# Reading a nanobody's interface with acylphosphatase

The surface this nanobody covers is a β-strand and a neighbouring helix on an acylphosphatase from Bacteroidota. All structures here are modelled, and every effect on binding is a prediction drawn from them rather than a measurement.

Target sequence: MIQSIQLVITGRVQGVFYRASMRDKAEALGASGFVQNREDGSVYAEIEGEAQVLGKLIDWCHAGPAGARVDGVKATHQPAKGYQGFAIRRS

Starting nanobody: EVQLQASGGGFVQPGGSLRLSCAASGYNEVFLVMGWFRQAPGKEREFVSAIRTGESGKTYYADSVKGRFTISRDNSKNTVYLQMNSLRAEDTATYYCAPSTIVRRRIRIEDYQYWGQGTQVTVSS

A model of the two together, with the target as the first chain:
Amino acid sequence: MIQSIQLVITGRVQGVFYRASMRDKAEALGASGFVQNREDGSVYAEIEGEAQVLGKLIDWCHAGPAGARVDGVKATHQPAKGYQGFAIRRS
Amino acid sequence: EVQLQASGGGFVQPGGSLRLSCAASGYNEVFLVMGWFRQAPGKEREFVSAIRTGESGKTYYADSVKGRFTISRDNSKNTVYLQMNSLRAEDTATYYCAPSTIVRRRIRIEDYQYWGQGTQVTVSS
């Protein structure tokens, strides 16, 4: 069953290759969706896939790339959007 | 609608042990963490322990319970446990389990919105 989850990731998460690293991880796991920086300094993502795939991606999001310091992760369910592939978006 | 059932409370003497269980059902939310909190009469509800729901299973403990309490979970049954050893009179409280959709570096009670009835733990000689 495909789930769709919105993520808000806070901390020192911009300018540390977070988005590129998340795309690489999502592609390796087979998750779809997108990730983007927000003006408030957070990283926003929408992720889609099987529950186990998304669980692994969220586990990674708590740590992020080596240069990041993640202060919080918030998850919210949403209806599936049918994303194909995983993209970095610019606002 | 989220349903939370905490159980396993009771009366014990100081130095004794209890194991609390929390069963959760009715998921419409993405819960990232399950926590145990307690409230003694006349006091504010306080954090006790928490465990992340993902594969990491990272655990969190309040300083007052470290080394005495152990949180664990059974992924196959969506059940979280709190093993409480070396109990003291000051551990007397109603214990509540609660999930959250937010995980931060430190556990913050304001991130928890779903509460059950709790289970009473009484430590007395």
């Amino acid at each position: 069953m495909i789930q769709s989850i919105q993520l808000v990731i806070t901390g020192r998460v911009q300018g540390v290759f977070y988005r590129a690293s998340m795309r690489d991880k999502a592609e390796a796991l087979g998750a779809s969706g997108f990730v983007q920086n927000r003006e408030d300094g957070s990283v926003y993502a929408e992720i889609e896939g099987e529950a186990q795939v998304l669980g692994k991606l969220i586990d990674w999001c708590h740590a992020g790339p080596a240069g990041a310091r993640v202060d919080g992760v918030k998850a919210t369910h949403q209806p599936a959007k049918g994303y194909q592939g995983f993209a970095i978006r610019r606002s | 609608e989220v349903q939370l059932q905490a159980s396993g409370g009771g009366f014990v003497q100081p130095g004794g042990s209890l194991r609390l269980s929390c069963a959760a059902s009715g998921y419409n939310e993405v819960f990232l963490v399950m926590g145990w909190f307690r409230q003694a009469p006349g006091k504010e509800r306080e954090f006790v322990s928490a465990i992340r729901t993902g594969e990491s299973g990272k655990t969190y403990y309040a300083d007052s319970v470290k080394g005495r309490f152990t949180i664990s979970r059974d992924n196959s049954k969506n059940t979280v446990y709190l093993q409480m050893n070396s109990l003291r009179a000051e551990d007397t409280a109603t214990y509540y389990c609660a999930p959250s959709t937010i995980v931060r570096r430190r556990i913050r009670i304001e991130d928890y919105q779903y509460w059950g009835q709790g289970t009473q733990v009484t430590v007395s000689s």

Residues are numbered sequentially along each chain, not by an antibody scheme. Each candidate carries one or two substitutions in the binder and is compared with the current lead, initially the starting nanobody.

## The helix face and the CDR1 patch

Could E55G/R104L strengthen binding to the target?

Result: No, predicted binding falls sharply, and no reliable complex emerges. In the lead, CDR2's Glu55 rests against the target's Lys56 and makes a backbone hydrogen bond with its Asp59, while CDR3's Arg104 only grazes the target's Asp71 and Gly72. Either substitution could be responsible.

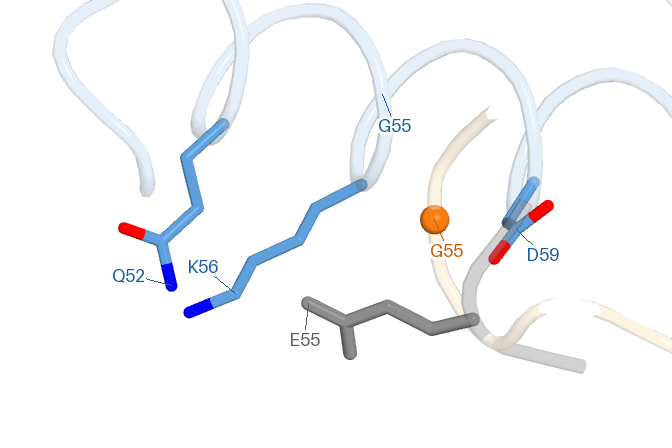
E55G beside the target's Lys56 and Asp59, with the old side chain gray, the new one orange and target residues blue. These views use one predicted model apiece and draw its polar contacts as dashes; the text follows the consensus of the predictions, so the two can differ.

Is complex formation favoured or disfavoured by V30I/E55D?

Result: Disfavoured, in the model. CDR1's Ile30 touches the same target residues as valine: Ile5, Ala75 and His77. The binder's shorter Asp55 keeps the backbone bond and the like-charge proximity to the target's Asp59, but no longer reaches Lys56. Their separate effects are unresolved here.

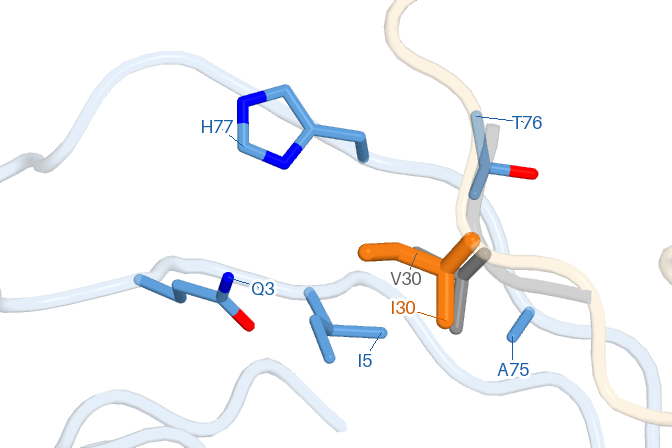
V30I near the target's Ile5, Ala75 and His77.

Is the effect of V30I alone on affinity positive, negative or null?

Result: Negative, as predicted. Its target partners are unchanged, so the contacts give no explanation. The patch may be too snug for an extra carbon.

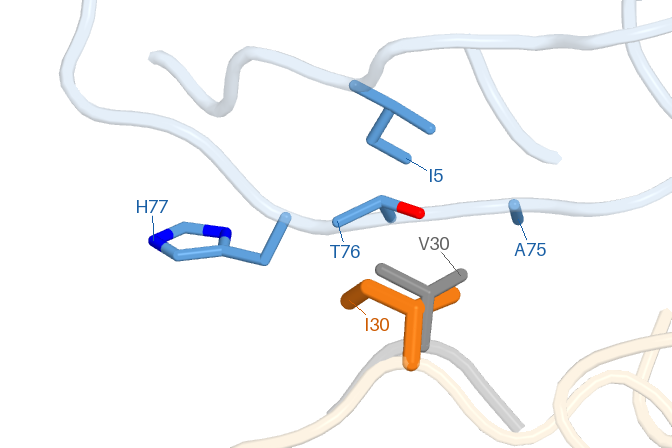
V30I with the target's Ile5, Ala75, Thr76 and His77.

## The strand and its neighbouring side chains

Does T101G make the binder stickier?

Result: No, it is predicted to be about equally sticky, and the lead stands. CDR3's residue 101 bonds backbone to backbone with the target's Ala75, which glycine does too. The threonine side chain seems dispensable.

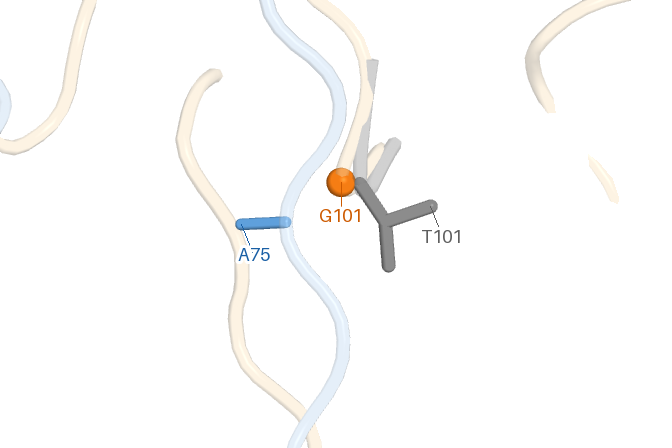
T101G opposite the target's Ala75.

Could L32P/S56G tighten binding?

Result: No, predicted binding is much weaker, with no dependable placement on the target. The lead's Leu32, in CDR1, nestles against the target's Ile58, Val73 and Ala75, whereas its Ser56 just brushes Asp59. Proline could disrupt that hydrophobic fit, though the pair does not isolate it.

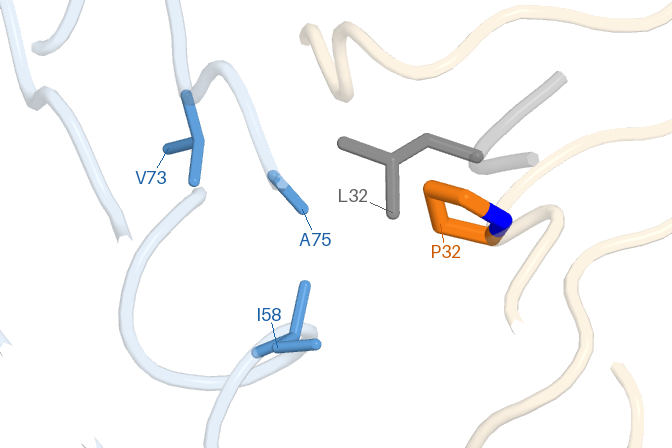
L32P facing the target's Ile58, Val73 and Ala75.

Is complex formation favoured or disfavoured by L32V?

Result: Strongly disfavoured in the prediction, which yields no convincing complex. Valine is hydrophobic too, but it is shorter and branches nearer the backbone, so it probably cannot fill leucine's place between the target's helix and strand.

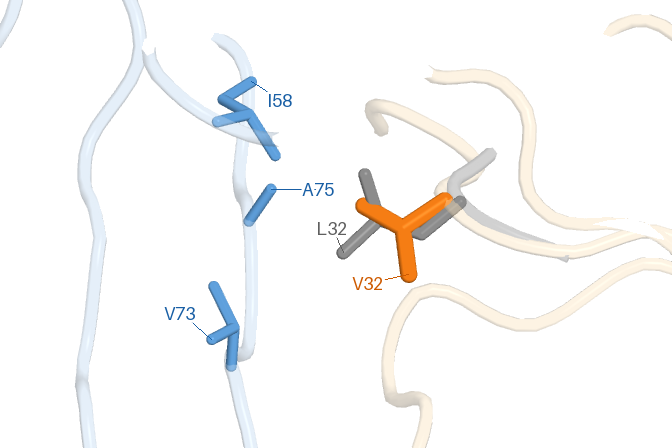
L32V near the target's Ile58, Val73 and Ala75.

Is the effect of N28T/T101S on affinity positive, negative or null?

Result: Positive in the model, and this candidate becomes the current lead. The binder's residue 28 still skims the target's His77, and Ser101 keeps the backbone bond to Ala75. These unchanged contacts do not explain the gain, and neither substitution can be credited alone.

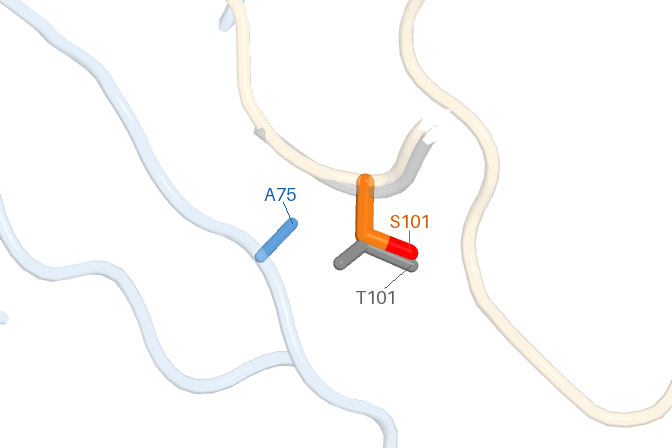
T101S opposite the target's Ala75.

Does V30L/L32Y make the binder stickier?

Result: No, it is predicted to be far less sticky, and its position on the target is uncertain. Both binder side chains grow where the originals already meet the target around Ala75. Crowding is plausible at either site.

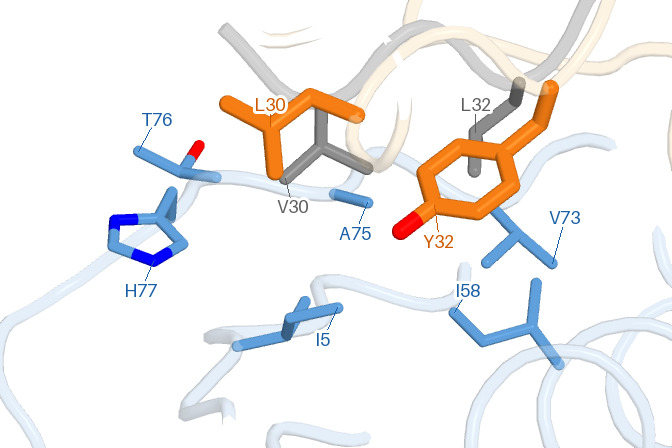
V30L/L32Y near the target's Ile5, Ile58, Val73, Ala75 and His77.

Could V103P improve binding?

Result: No, expected binding drops steeply, and no trustworthy complex forms. CDR3's Val103 lies against the target's His62 and bonds backbone to backbone with its Val73. Proline lacks a backbone NH and restricts the chain's shape, which probably breaks this strand pairing.

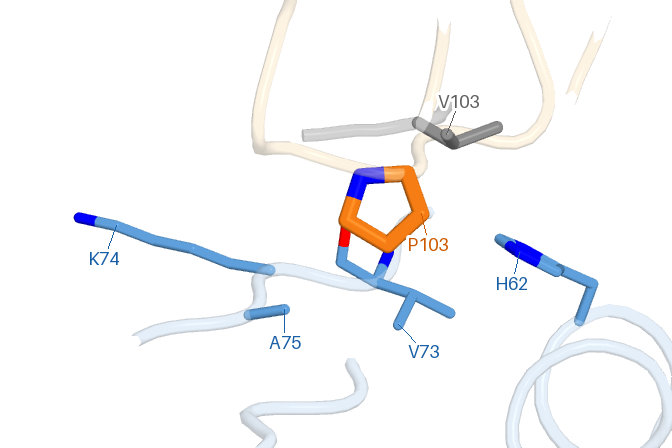
V103P, overlaid on the lead's pose, with the target's His62, Val73, Lys74 and Ala75.

Is complex formation favoured or disfavoured by L32F?

Result: Heavily disfavoured, by prediction, again without a credible complex. The ring may be too bulky for the space by the target's Ile58, Val73 and Ala75. Since smaller valine also fares badly, shape appears to matter as well as hydrophobicity.

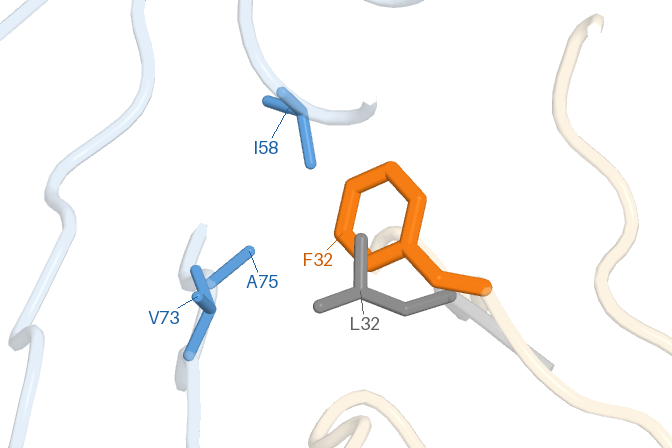
L32F facing the target's Ile58, Val73 and Ala75.

## The rim of the interface

Is the effect of R104L on affinity positive, negative or null?

Result: Strongly negative in the model. The binder's leucine, like arginine, only grazes the target's Asp71 and Gly72, so direct contacts do not account for the loss. Arginine may offer longer-range attraction to Asp71 or support CDR3's shape. This substitution could also explain the outcome of E55G/R104L.

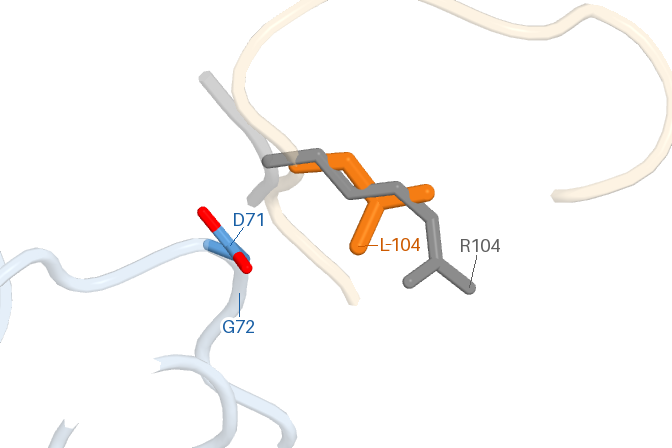
R104L beside the target's Asp71 and Gly72.

Does T28S/G54Y make the binder stickier?

Result: No, it is predicted to be less sticky. The binder's Ser28 remains marginal at the target's His77. Its Tyr54 gains packing against the target's Gly55 and Ile58, where glycine merely brushed Asp59, but its Glu55 loses the backbone bond to Asp59. The ring may displace CDR2, although T28S could contribute.

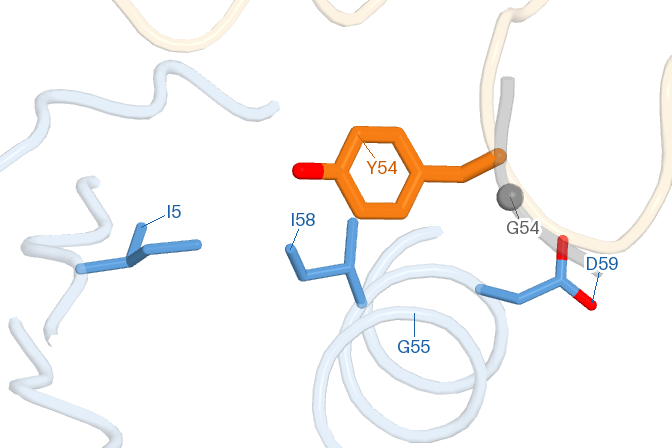
G54Y near the target's Gly55, Ile58 and Asp59.

Could R105Y strengthen binding?

Result: No, it likely weakens binding. The lead's Arg105 lies along the target's Arg69, Val70 and Asp71. Tyrosine keeps the backbone bond and packing with Asp71 but loses the other two partners. It also removes a positive charge that probably suits the aspartate.

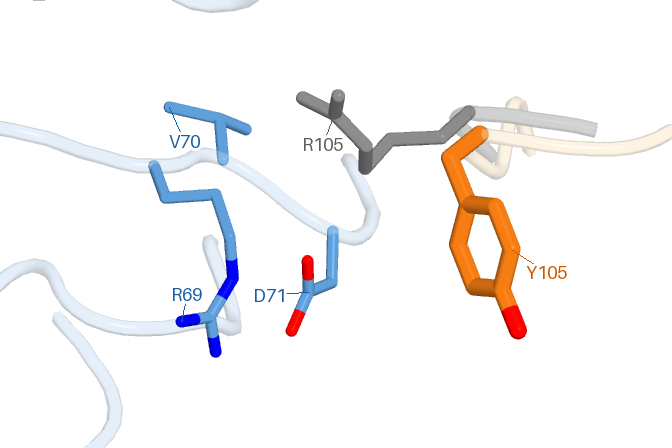
R105Y beside the target's Arg69, Val70 and Asp71.

Is complex formation favoured or disfavoured by L32V/E55Q?

Result: Strongly disfavoured in the model, with no secure placement. L32V did this by itself earlier, so little can be learned about glutamine in place of the binder's Glu55, next to the target's Lys56 and Asp59.

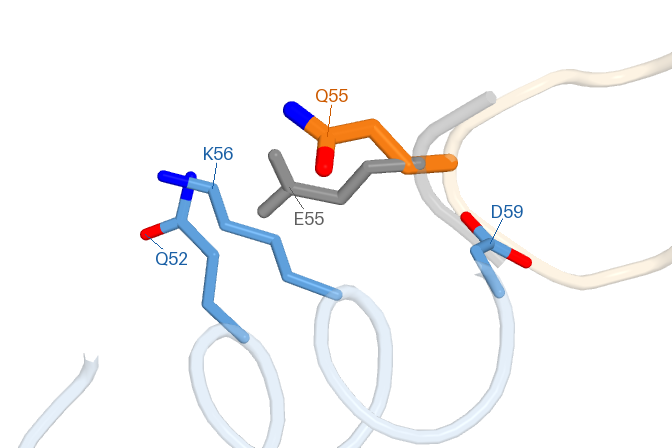
E55Q near the target's Gln52, Lys56 and Asp59.

Is the effect of E29D on affinity positive, negative or null?

Result: Positive, as predicted, and the candidate becomes the current lead, keeping N28T/T101S. Both acids only skim the target's His77, leaving the gain unexplained by contacts. The shorter side chain might help settle CDR1.

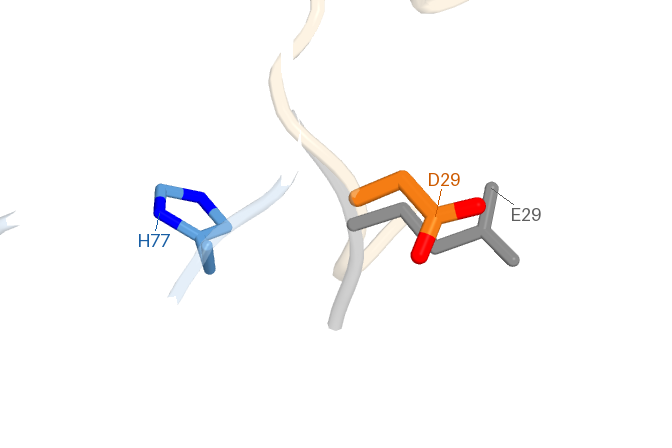
E29D beside the target's His77.

Does D29F/E55G make the binder stickier?

Result: No, it is predicted to be much less sticky. The binder's Phe29 finds no lasting contact, and its Gly55 gives up the Lys56 packing and Asp59 backbone bond with the target. Elsewhere, the binder's Arg52 trades its hydrogen bond to the target's His62 for a salt bridge with Asp59, and its Arg105 loses a salt bridge with Asp71. The interface seems to shift, but neither substitution is isolated.

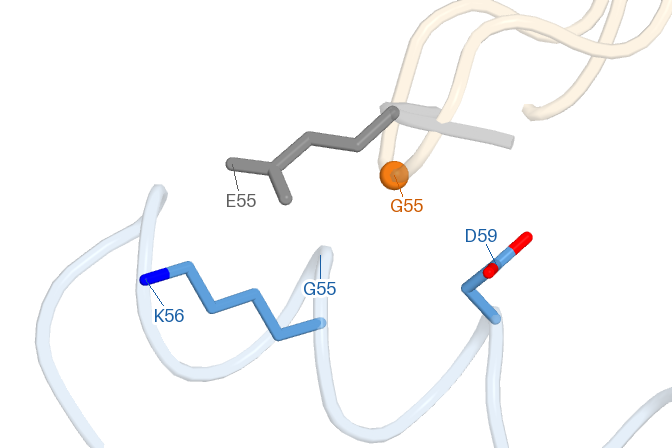
E55G near the target's Gly55, Lys56 and Asp59.

## The whole interface

The best design carries N28T/E29D/T101S. It is predicted to bind far better than the starting nanobody, and its interface is modelled with confidence.

Final nanobody: EVQLQASGGGFVQPGGSLRLSCAASGYTDVFLVMGWFRQAPGKEREFVSAIRTGESGKTYYADSVKGRFTISRDNSKNTVYLQMNSLRAEDTATYYCAPSSIVRRRIRIEDYQYWGQGTQVTVSS

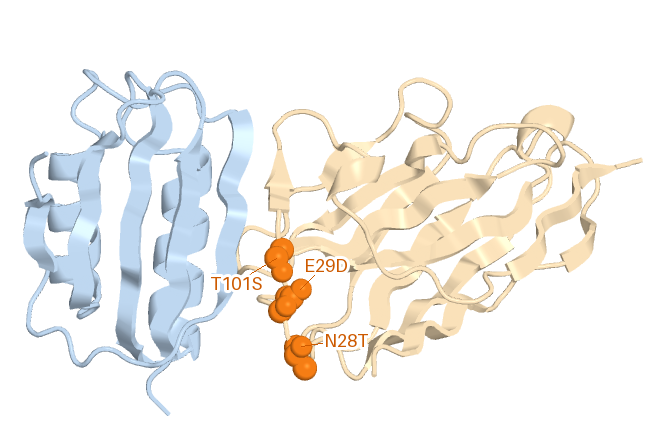
The final complex, with the target pale blue, the binder pale orange and side chains that differ from the start as orange spheres.

The predictions favour a CDR3 that pairs with the target's strand, with binder residues 101, 103 and 105 bonding to the backbones of Ala75, Val73 and Asp71. They favour valine over proline at 103 and arginine at both 104 and 105, while 101 tolerates a small side chain.

In CDR1, they favour closely sized aliphatic residues: Val30 against the target's Ile5, Ala75, Thr76 and His77, and Leu32 against its Ile58 and Ala75. At the rim they favour Asp29, and Thr28 together with Ser101.

On the helix, the favoured design keeps the binder's Arg52 bonded to the target's His62, its Glu55 against Lys56, and backbone bonds from its Glu55 and Ser56 to Asp59. The predictions argue against enlarging the binder's residue 30, resizing 32, or adding bulk at the expense of these hydrogen bonds.